A tyrosine in a surface loop is the landmark of this site, with histidines, prolines and arginines around it. The target is a cupin domain-containing protein from Pseudomonadota, and the binder is an 87-residue minibinder. Nothing here is measured: structures and binding outcomes alike are predictions.

Target sequence: MILTADSTVAHATARRKTHNGWHTTFIGKNRNTLKEGEAAPPDHGLYPMAFLVEKEAGAVVHPHFHQADQYQVVVRGSGRLGVHDIASVAVHYTDAYSAYGPIVAAEEGVAWFTLRNAWDPGARYMPEHRRQLREARAKFQHREATCGPLPPLSERELAALTSSSGGAVIAETPDGLGTWRYTVPANGSVTGPEPSTGGGQFWLVSAGSAAVTGGALLPPQSVVFLASEDAAATMLAGPGGADLICMQFPKRVRGQ

Starting binder: GRLRFEDFPYSPESEELYRELFYGNDPGDKMFFSYLLGQADNIEELEAAFEQAVRERREDEDGDYTDEDAARFRRAFDRLLAYLRRQ

Here is the predicted structure of the unmutated complex.
Amino acid sequence: MILTADSTVAHATARRKTHNGWHTTFIGKNRNTLKEGEAAPPDHGLYPMAFLVEKEAGAVVHPHFHQADQYQVVVRGSGRLGVHDIASVAVHYTDAYSAYGPIVAAEEGVAWFTLRNAWDPGARYMPEHRRQLREARAKFQHREATCGPLPPLSERELAALTSSSGGAVIAETPDGLGTWRYTVPANGSVTGPEPSTGGGQFWLVSAGSAAVTGGALLPPQSVVFLASEDAAATMLAGPGGADLICMQFPKRVRGQ
Amino acid sequence: GRLRFEDFPYSPESEELYRELFYGNDPGDKMFFSYLLGQADNIEELEAAFEQAVRERREDEDGDYTDEDAARFRRAFDRLLAYLRRQ
Repeated sequence: MILTADSTVAHATARRKTHNGWHTTFIGKNRNTLKEGEAAPPDHGLYPMAFLVEKEAGAVVHPHFHQADQYQVVVRGSGRLGVHDIASVAVHYTDAYSAYGPIVAAEEGVAWFTLRNAWDPGARYMPEHRRQLREARAKFQHREATCGPLPPLSERELAALTSSSGGAVIAETPDGLGTWRYTVPANGSVTGPEPSTGGGQFWLVSAGSAAVTGGALLPPQSVVFLASEDAAATMLAGPGGADLICMQFPKRVRGQ
Repeated sequence: GRLRFEDFPYSPESEELYRELFYGNDPGDKMFFSYLLGQADNIEELEAAFEQAVRERREDEDGDYTDEDAARFRRAFDRLLAYLRRQ
């Protein structure tokens, strides 16, 4: 299944104020966007979710883990994620049950997408959940991968493109974890990696605009999701070109 | 200056408590308590930093923080205080 979320629509219809910034729903729900009385999705199988977190200067998200594999993609501002300096666009991946953080927003604040391919019931903070983490480590891989910052091309840089280019910025693993960046000239196209090698993939329009498989043109900070069963994405750049990031999840064995 | 683990001398009597609080298979436990210590110059400020950390957990937009979680955190923090007071 192919899902798209136009950033202008998401911003206009699904952005809400939080105690230290903003939260904008793009695809699916998280624990705190379920309606009262709404049943949580199953904790197994495919559940694509994407939301944008905006944090004000000095905000802290304390060390924690999630029960789902996760990408976090910084799209504005800067800060720290554990030992890593982060800035736009930085990509961070963790396997489920891998503690990370803290995330500390710099003076200009920081914003990132959280992307998952399975339901997560919410952050599990350390040290509160150290027993759960310890018990899970014998059952799951504990990979972390990062790349960036990959500064989005300016309008001028996009206009100067004469050919499509791209490649891995996180090398693809045997189970399909990987991240690729593509730059595509006006009205050009690129075909991404085969979704069947992984557990689903998100695309981010980092700059310019692009459409997937005959869909509508998507502005910057829009996202697309493809499941393992979908054909490889053909991304058509709009009249201003496109800077695109594709983030693929690893395959999980049955029963995850 | 800010509190740090290095400011509290190792004691064999405290080793089991130290391992219970900070030793794990993942460095995240030590990262959090090192962060919390770094927010305080003394025990009173450390207690204030703990209360703030509880509030921040409760207010997390991607969290599912319960009263039982807060109780677990309080117990871990009390054990940290017990360790620090034995130094």

That tyrosine is the target's Tyr125. Each design mutates the best binder so far, called the reference, which is initially the starting binder.

## Positions 56 and 59

Does E56G+E59P affect binding? In the binder's third helix, Glu56 hydrogen-bonds to target His62, and Glu59 lies against target His19.

It seems to: predicted binding weakens sharply, and no reliable complex emerges. Glycine cannot make the side-chain hydrogen bond, and both glycine and proline tend to destabilize helices, so either could be responsible.

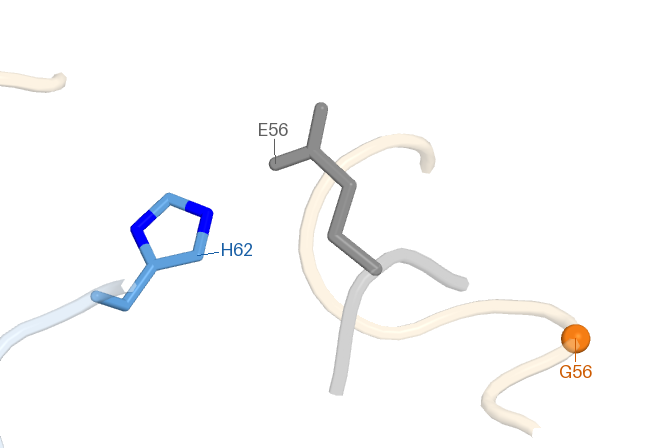
E56G near target His62, overlaid on the earlier pose, with the old side chain gray, the new one orange and target residues blue. Only one of the repeated predictions is pictured each time, with dashes for its possible hydrogen bonds; the text follows the consensus of the predictions, so the two can differ.

## Positions 23 and 63

Should we expect Y23D+G63A to change binding? Both are loop positions: Tyr23 only grazes target Arg130, and the Gly63 backbone hydrogen-bonds to target Asn32.

Yes, for the better, the prediction says, and this becomes the reference. Asp23 forms a salt bridge with target Arg134, and Ala63 rests its methyl group on target Tyr125. Either added contact could explain the gain.

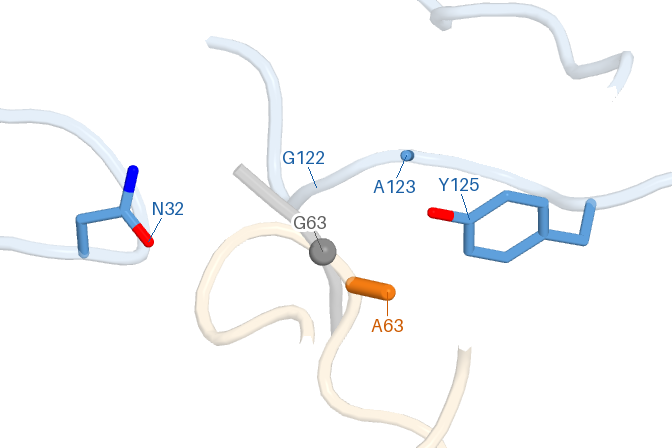
G63A with target Asn32, Gly122, Ala123 and Tyr125.

## Positions 23 and 59

What is the impact of D23S+E59Y, which replaces the partner of target Arg134 and the glutamate against target His19?

Predicted binding strength is about the same, so the reference stays. Ser23 trades the salt bridge for a backbone hydrogen bond to target Arg130, and Tyr59 still leans on the histidine. The bridge appears replaceable.

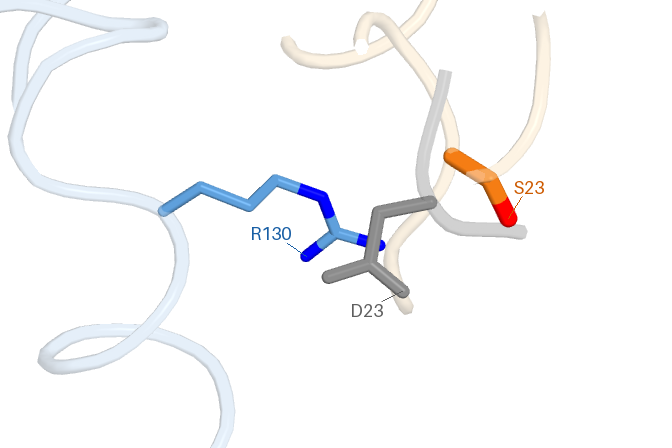
D23S beside target Arg130, with the old binder overlaid on the new pose.

## Positions 22 and 62

What is the verdict on F22I+D62Q? In the binder's loops, Phe22 just brushes target Arg130, while Asp62 bonds backbone to backbone with target Ala123 and sits near the like-charged target Asp120.

Neutral, as modelled. Ile22 makes no lasting contact, and Gln62 keeps the backbone bond and reaches target Phe51. Removing the like charge brings no evident gain in this pair.

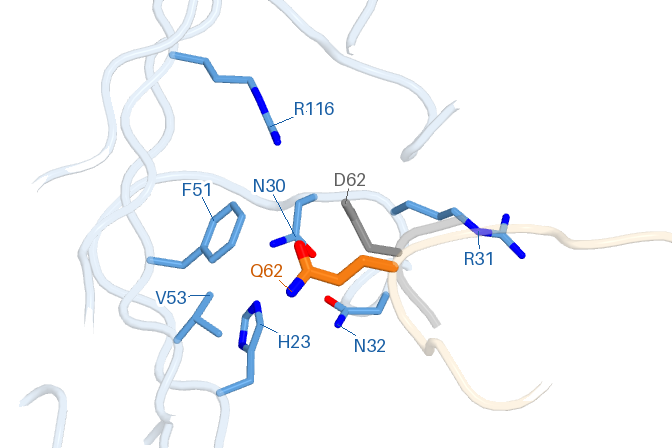
D62Q with target residues including Asn30, Asn32, Phe51 and Arg116.

## Positions 56 and 63

Does E56V+A63G alter binding? Glu56 supplies a hydrogen bond to target His62, and Ala63 touches target Tyr125.

It appears to: predicted binding is far weaker, with no trustworthy pose. The starting binder docks with Gly63, so suspicion falls on losing Glu56. Valine, like glycine, has no side-chain group to bond with the histidine.

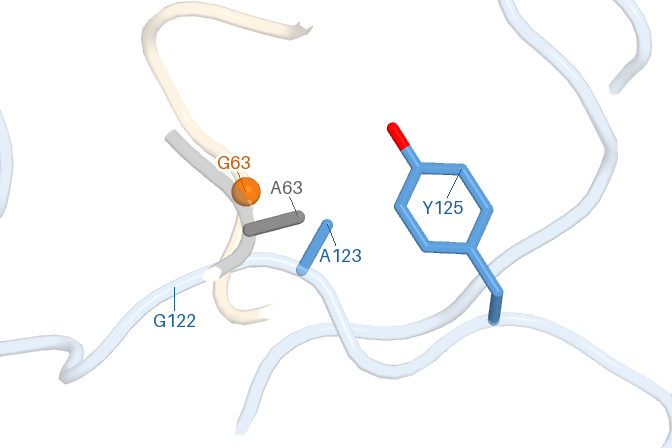
A63G with target Gly122, Ala123 and Tyr125.

## Positions 29 and 61

Will D29F+E61Q leave binding intact? Asp29, in the second helix, skims target Met126, Pro127 and Arg130, and the loop residue Glu61 skims target Arg16, Arg31 and Asn32.

It is predicted to, and the reference stands. Phe29 finds no steady partner, while Gln61 hydrogen-bonds to target Arg16. Both original side chains seem peripheral here.

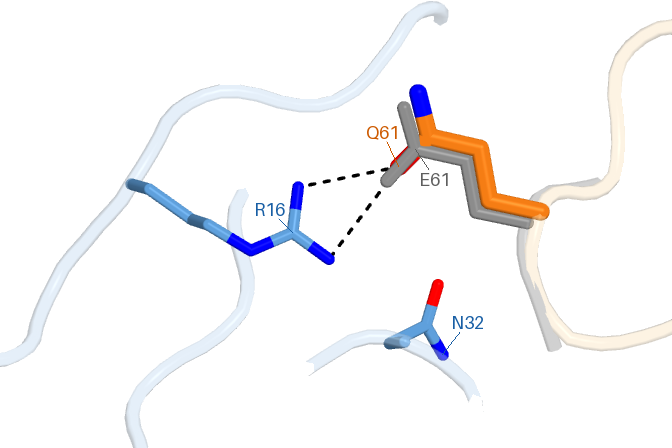
E61Q with target Arg16 and Asn32.

## Positions 62 and 73

How does D62V+F73R affect binding strength? Asp62 holds the backbone of target Ala123, and Phe73, in the fourth helix, covers target Pro127 and Glu128.

Computed binding strength drops steeply, and no convincing pose remains. Arginine may be a poor match for the proline's nonpolar ring, or branched valine may strain the binder's loop. This pair cannot separate the two.

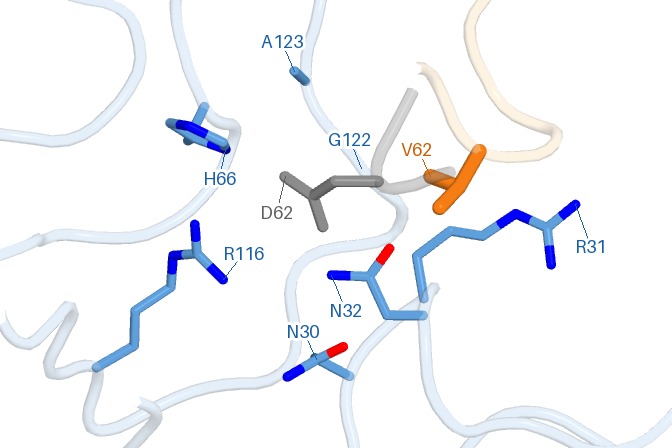
D62V overlaid on the earlier pose, near target Asn32, Arg116, Gly122 and Ala123.

## Positions 29 and 57

And the verdict on D29N+R57F? Asp29 is only lightly engaged. Arg57, in the third helix, lies against target His62 and Tyr125, bonds to the backbone of target Met126 and pairs with target Glu128.

Strongly detrimental in the prediction, which yields no dependable complex. Since position 29 tolerates phenylalanine, R57F is the likelier cause: an aromatic ring offers neither arginine's charge nor its hydrogen bonds.

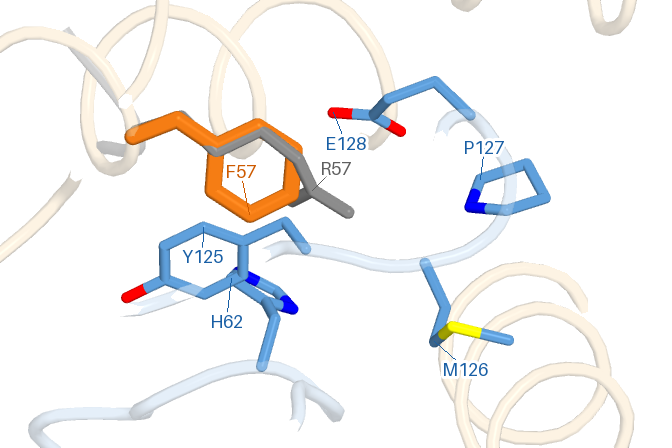
R57F with target His62, Tyr125, Met126, Pro127 and Glu128.

## Positions 62 and 72

Does D62S+R72H make a difference? Asp62 has its backbone link to target Ala123, and Arg72 reaches from the fourth helix to target Glu128.

It seems to: modelled binding weakens. Ser62 preserves the link, but His72 hardly reaches the glutamate. A shorter, mostly uncharged side chain probably suits that acid less well, though serine may also contribute.

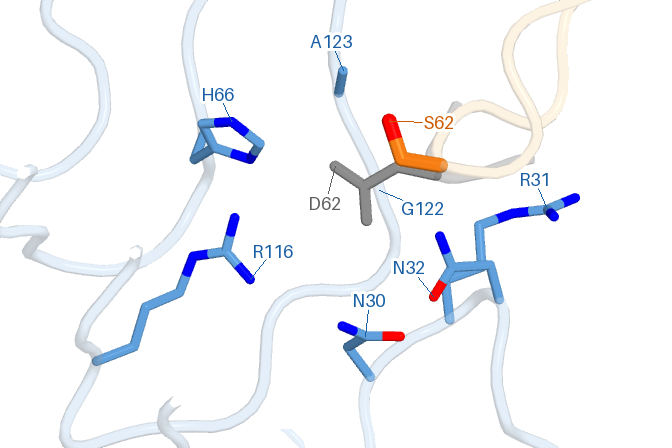
D62S with target Asn32, Arg116, Gly122 and Ala123.

## Positions 26 and 63

Should D26E+A63R change binding? The loop residue Asp26 loosely contacts target Ala99, Met126, Arg130 and Leu133, while Ala63 sits on target Tyr125.

No, predicted binding holds about level. Glu26 gains a salt bridge to target Arg134, and Arg63 contacts target Asn32 in place of the tyrosine. Gains and losses may cancel.

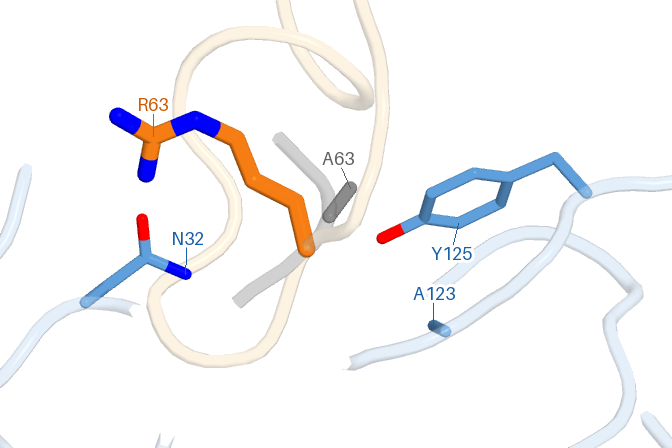
A63R with target Asn32, Ala123 and Tyr125.

## Positions 27 and 69

What does P27W+D69R do to binding strength? Pro27, in a loop, grazes target Arg137, and Asp69, in the fourth helix, hydrogen-bonds to target His129.

Predicted strength decreases. Trp27 has no stable contact. Arg69 lies against target Glu128 and His129 without the hydrogen bond, and the binder's Arg57 and Arg72 lose their packing on that glutamate. Another arginine may crowd it.

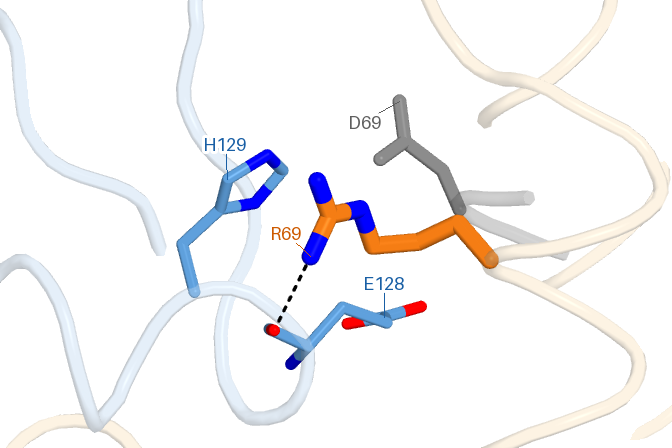
D69R with target Glu128 and His129.

## Positions 23 and 64

How does D23G+D64E fare? These loop aspartates form salt bridges, Asp23 with target Arg134 and Asp64 with target Arg31.

It is neutral in the prediction. Gly23 lets go of the target, and Glu64 touches target Arg31 without the bridge. Neither bridge looks essential, perhaps because exposed charges are already well served by water.

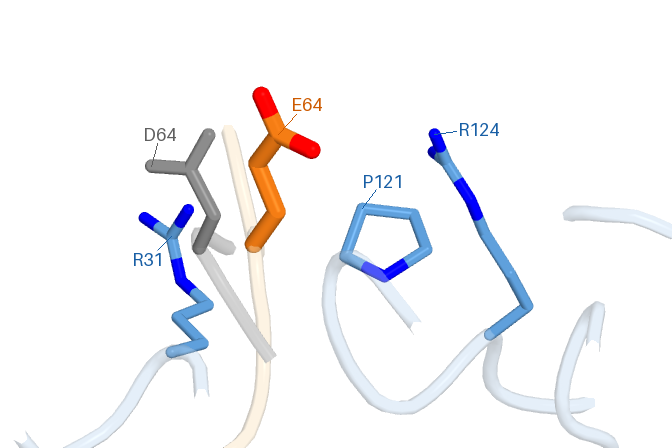
D64E with target Arg31, Pro121 and Arg124.

## Positions 66 and 73

Does T66D+F73V affect binding? The loop residue Thr66 has no regular target contact, and Phe73 rests on target Pro127 and Glu128.

Apparently so: predicted binding improves, making this the reference. Asp66 brushes target His129, Val73 keeps both contacts, and the binder's Asp64 gains a backbone bond to target Ala123. A smaller nonpolar side chain may let the binder settle differently, but neither mutation is tested alone.

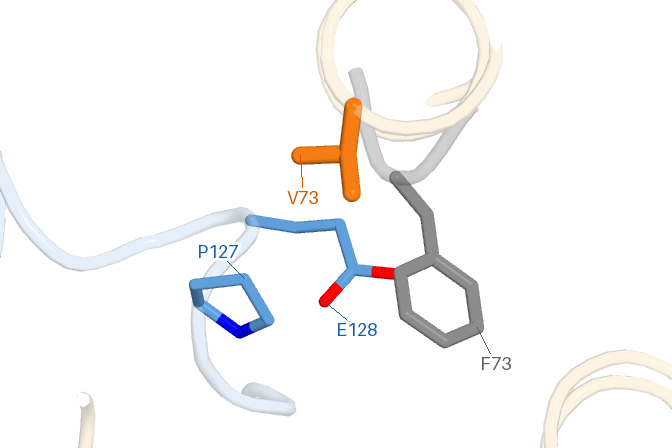
F73V with target Pro127 and Glu128.

## Positions 53 and 62

Should we expect binding to hold with A53L+D62F? Ala53, in the third helix, touches target His62, and Asp62 bonds to the backbone of target Ala123.

No, it is predicted to be much weaker. Phe62 keeps the bond and meets target Thr18, His23 and Asn32, but Leu53 leaves the histidine. The binder's Phe32 and Tyr35 also lose target Pro63 and Val60, respectively. Added bulk at either position may displace the second helix.

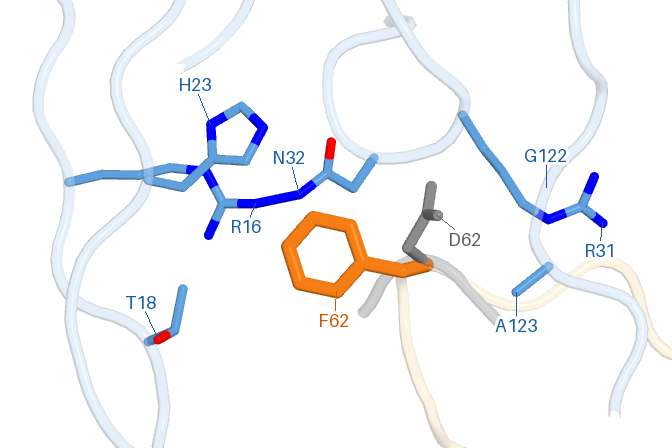
D62F with target residues including Thr18, His23, Asn32 and Ala123.

## Positions 31 and 59

What is the impact of M31E+E59A? Met31, in the second helix, contacts target Pro63, Ala99 and Tyr100. Glu59 packs against target His19 and bonds to it through the backbone.

Predicted binding strength increases, and this design takes over as the reference. Glu31 retains only the proline contact, Ala59 keeps both histidine interactions, and the binder's Asp26 gains a salt bridge to target Arg134. That bridge may help, although the local contacts do not explain the gain.

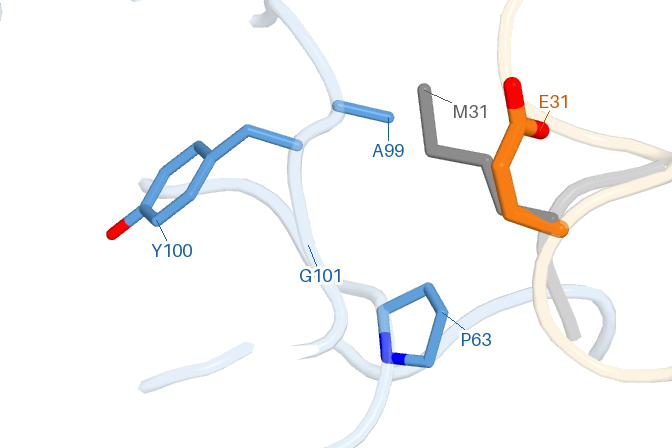
M31E with target Pro63, Ala99, Tyr100 and Gly101.

## Positions 29 and 43

What is the verdict on D29S+I43V? Asp29 skirts target Met126, Pro127 and Arg130, while Ile43, in the third helix, makes no steady target contact.

Neutral, by computation. Ser29 settles against target Pro127, Val43 stays clear, and the binder's Asp26 adds a bridge to target Arg130. Both positions seem to lie outside the core of the interface.

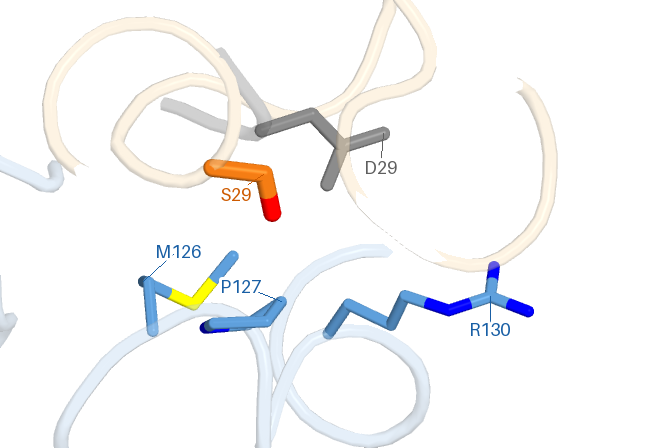
D29S with target Met126, Pro127 and Arg130.

## Positions 19 and 63

Does R19L+A63V change binding? Arg19, in the first helix, bonds through its backbone to target Arg130. Ala63 touches target Tyr125 and makes a backbone bond to target Arg31.

It seems to: predicted binding weakens greatly. Both new residues keep those contacts, but the binder's Glu20 and Asp26 lose their bridges to target Arg130 and Arg134. Leucine may shift the first helix, or valine's branching may distort the loop; the cause is uncertain.

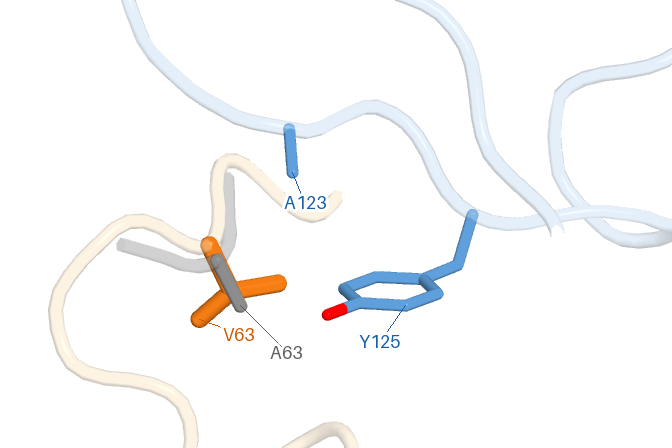
A63V with target Ala123 and Tyr125.

## What the target wants

The best design carries Y23D+G63A, T66D+F73V and M31E+E59A. It is predicted to bind far better than the starting binder, with a confidently modelled interface.

Final binder: GRLRFEDFPYSPESEELYRELFDGNDPGDKEFFSYLLGQADNIEELEAAFEQAVRERRADEDADYDDEDAARVRRAFDRLLAYLRRQ

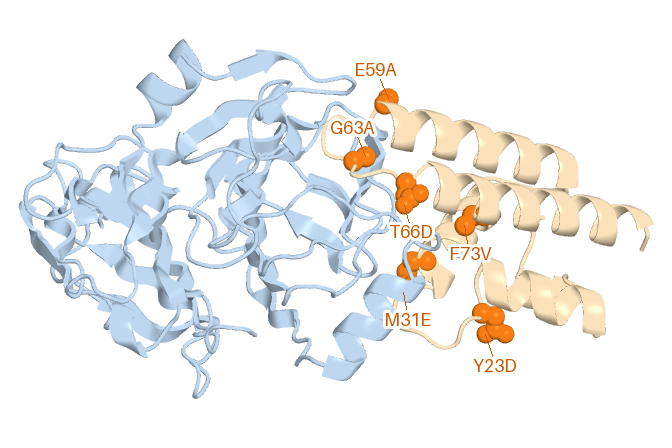
The final complex, with the target pale blue, the binder pale orange and side chains that differ from the start as orange spheres.

Because mutations come in pairs, preferences at single positions are inferences. The predictions favor a polar core, with binder Glu56 bonding to target His62 and binder Arg57 spanning target His62, Tyr125, Met126 and Glu128. Around it, they favor the binder's aromatic Phe32 and Tyr35 over target Val60, His62 and Pro63, small alanines at 53 and 63, and nonpolar Val73 on target Pro127.

At the rim, they favor acidic binder residues at 20, 26 and 64 facing the target's arginines, though some salt bridges are dispensable. Binder Arg72 and Asp69 are worth keeping near target Glu128 and His129. Binder positions 23 and 29 accept varied side chains, and 59 accepts glutamate, tyrosine or alanine.

The predictions argue against replacing binder Glu56 or Arg57, putting proline in the third helix, or adding arginine at 69 or 73. They also suggest caution with leucine at 19 or 53, valine at 63, and valine, phenylalanine or serine at 62.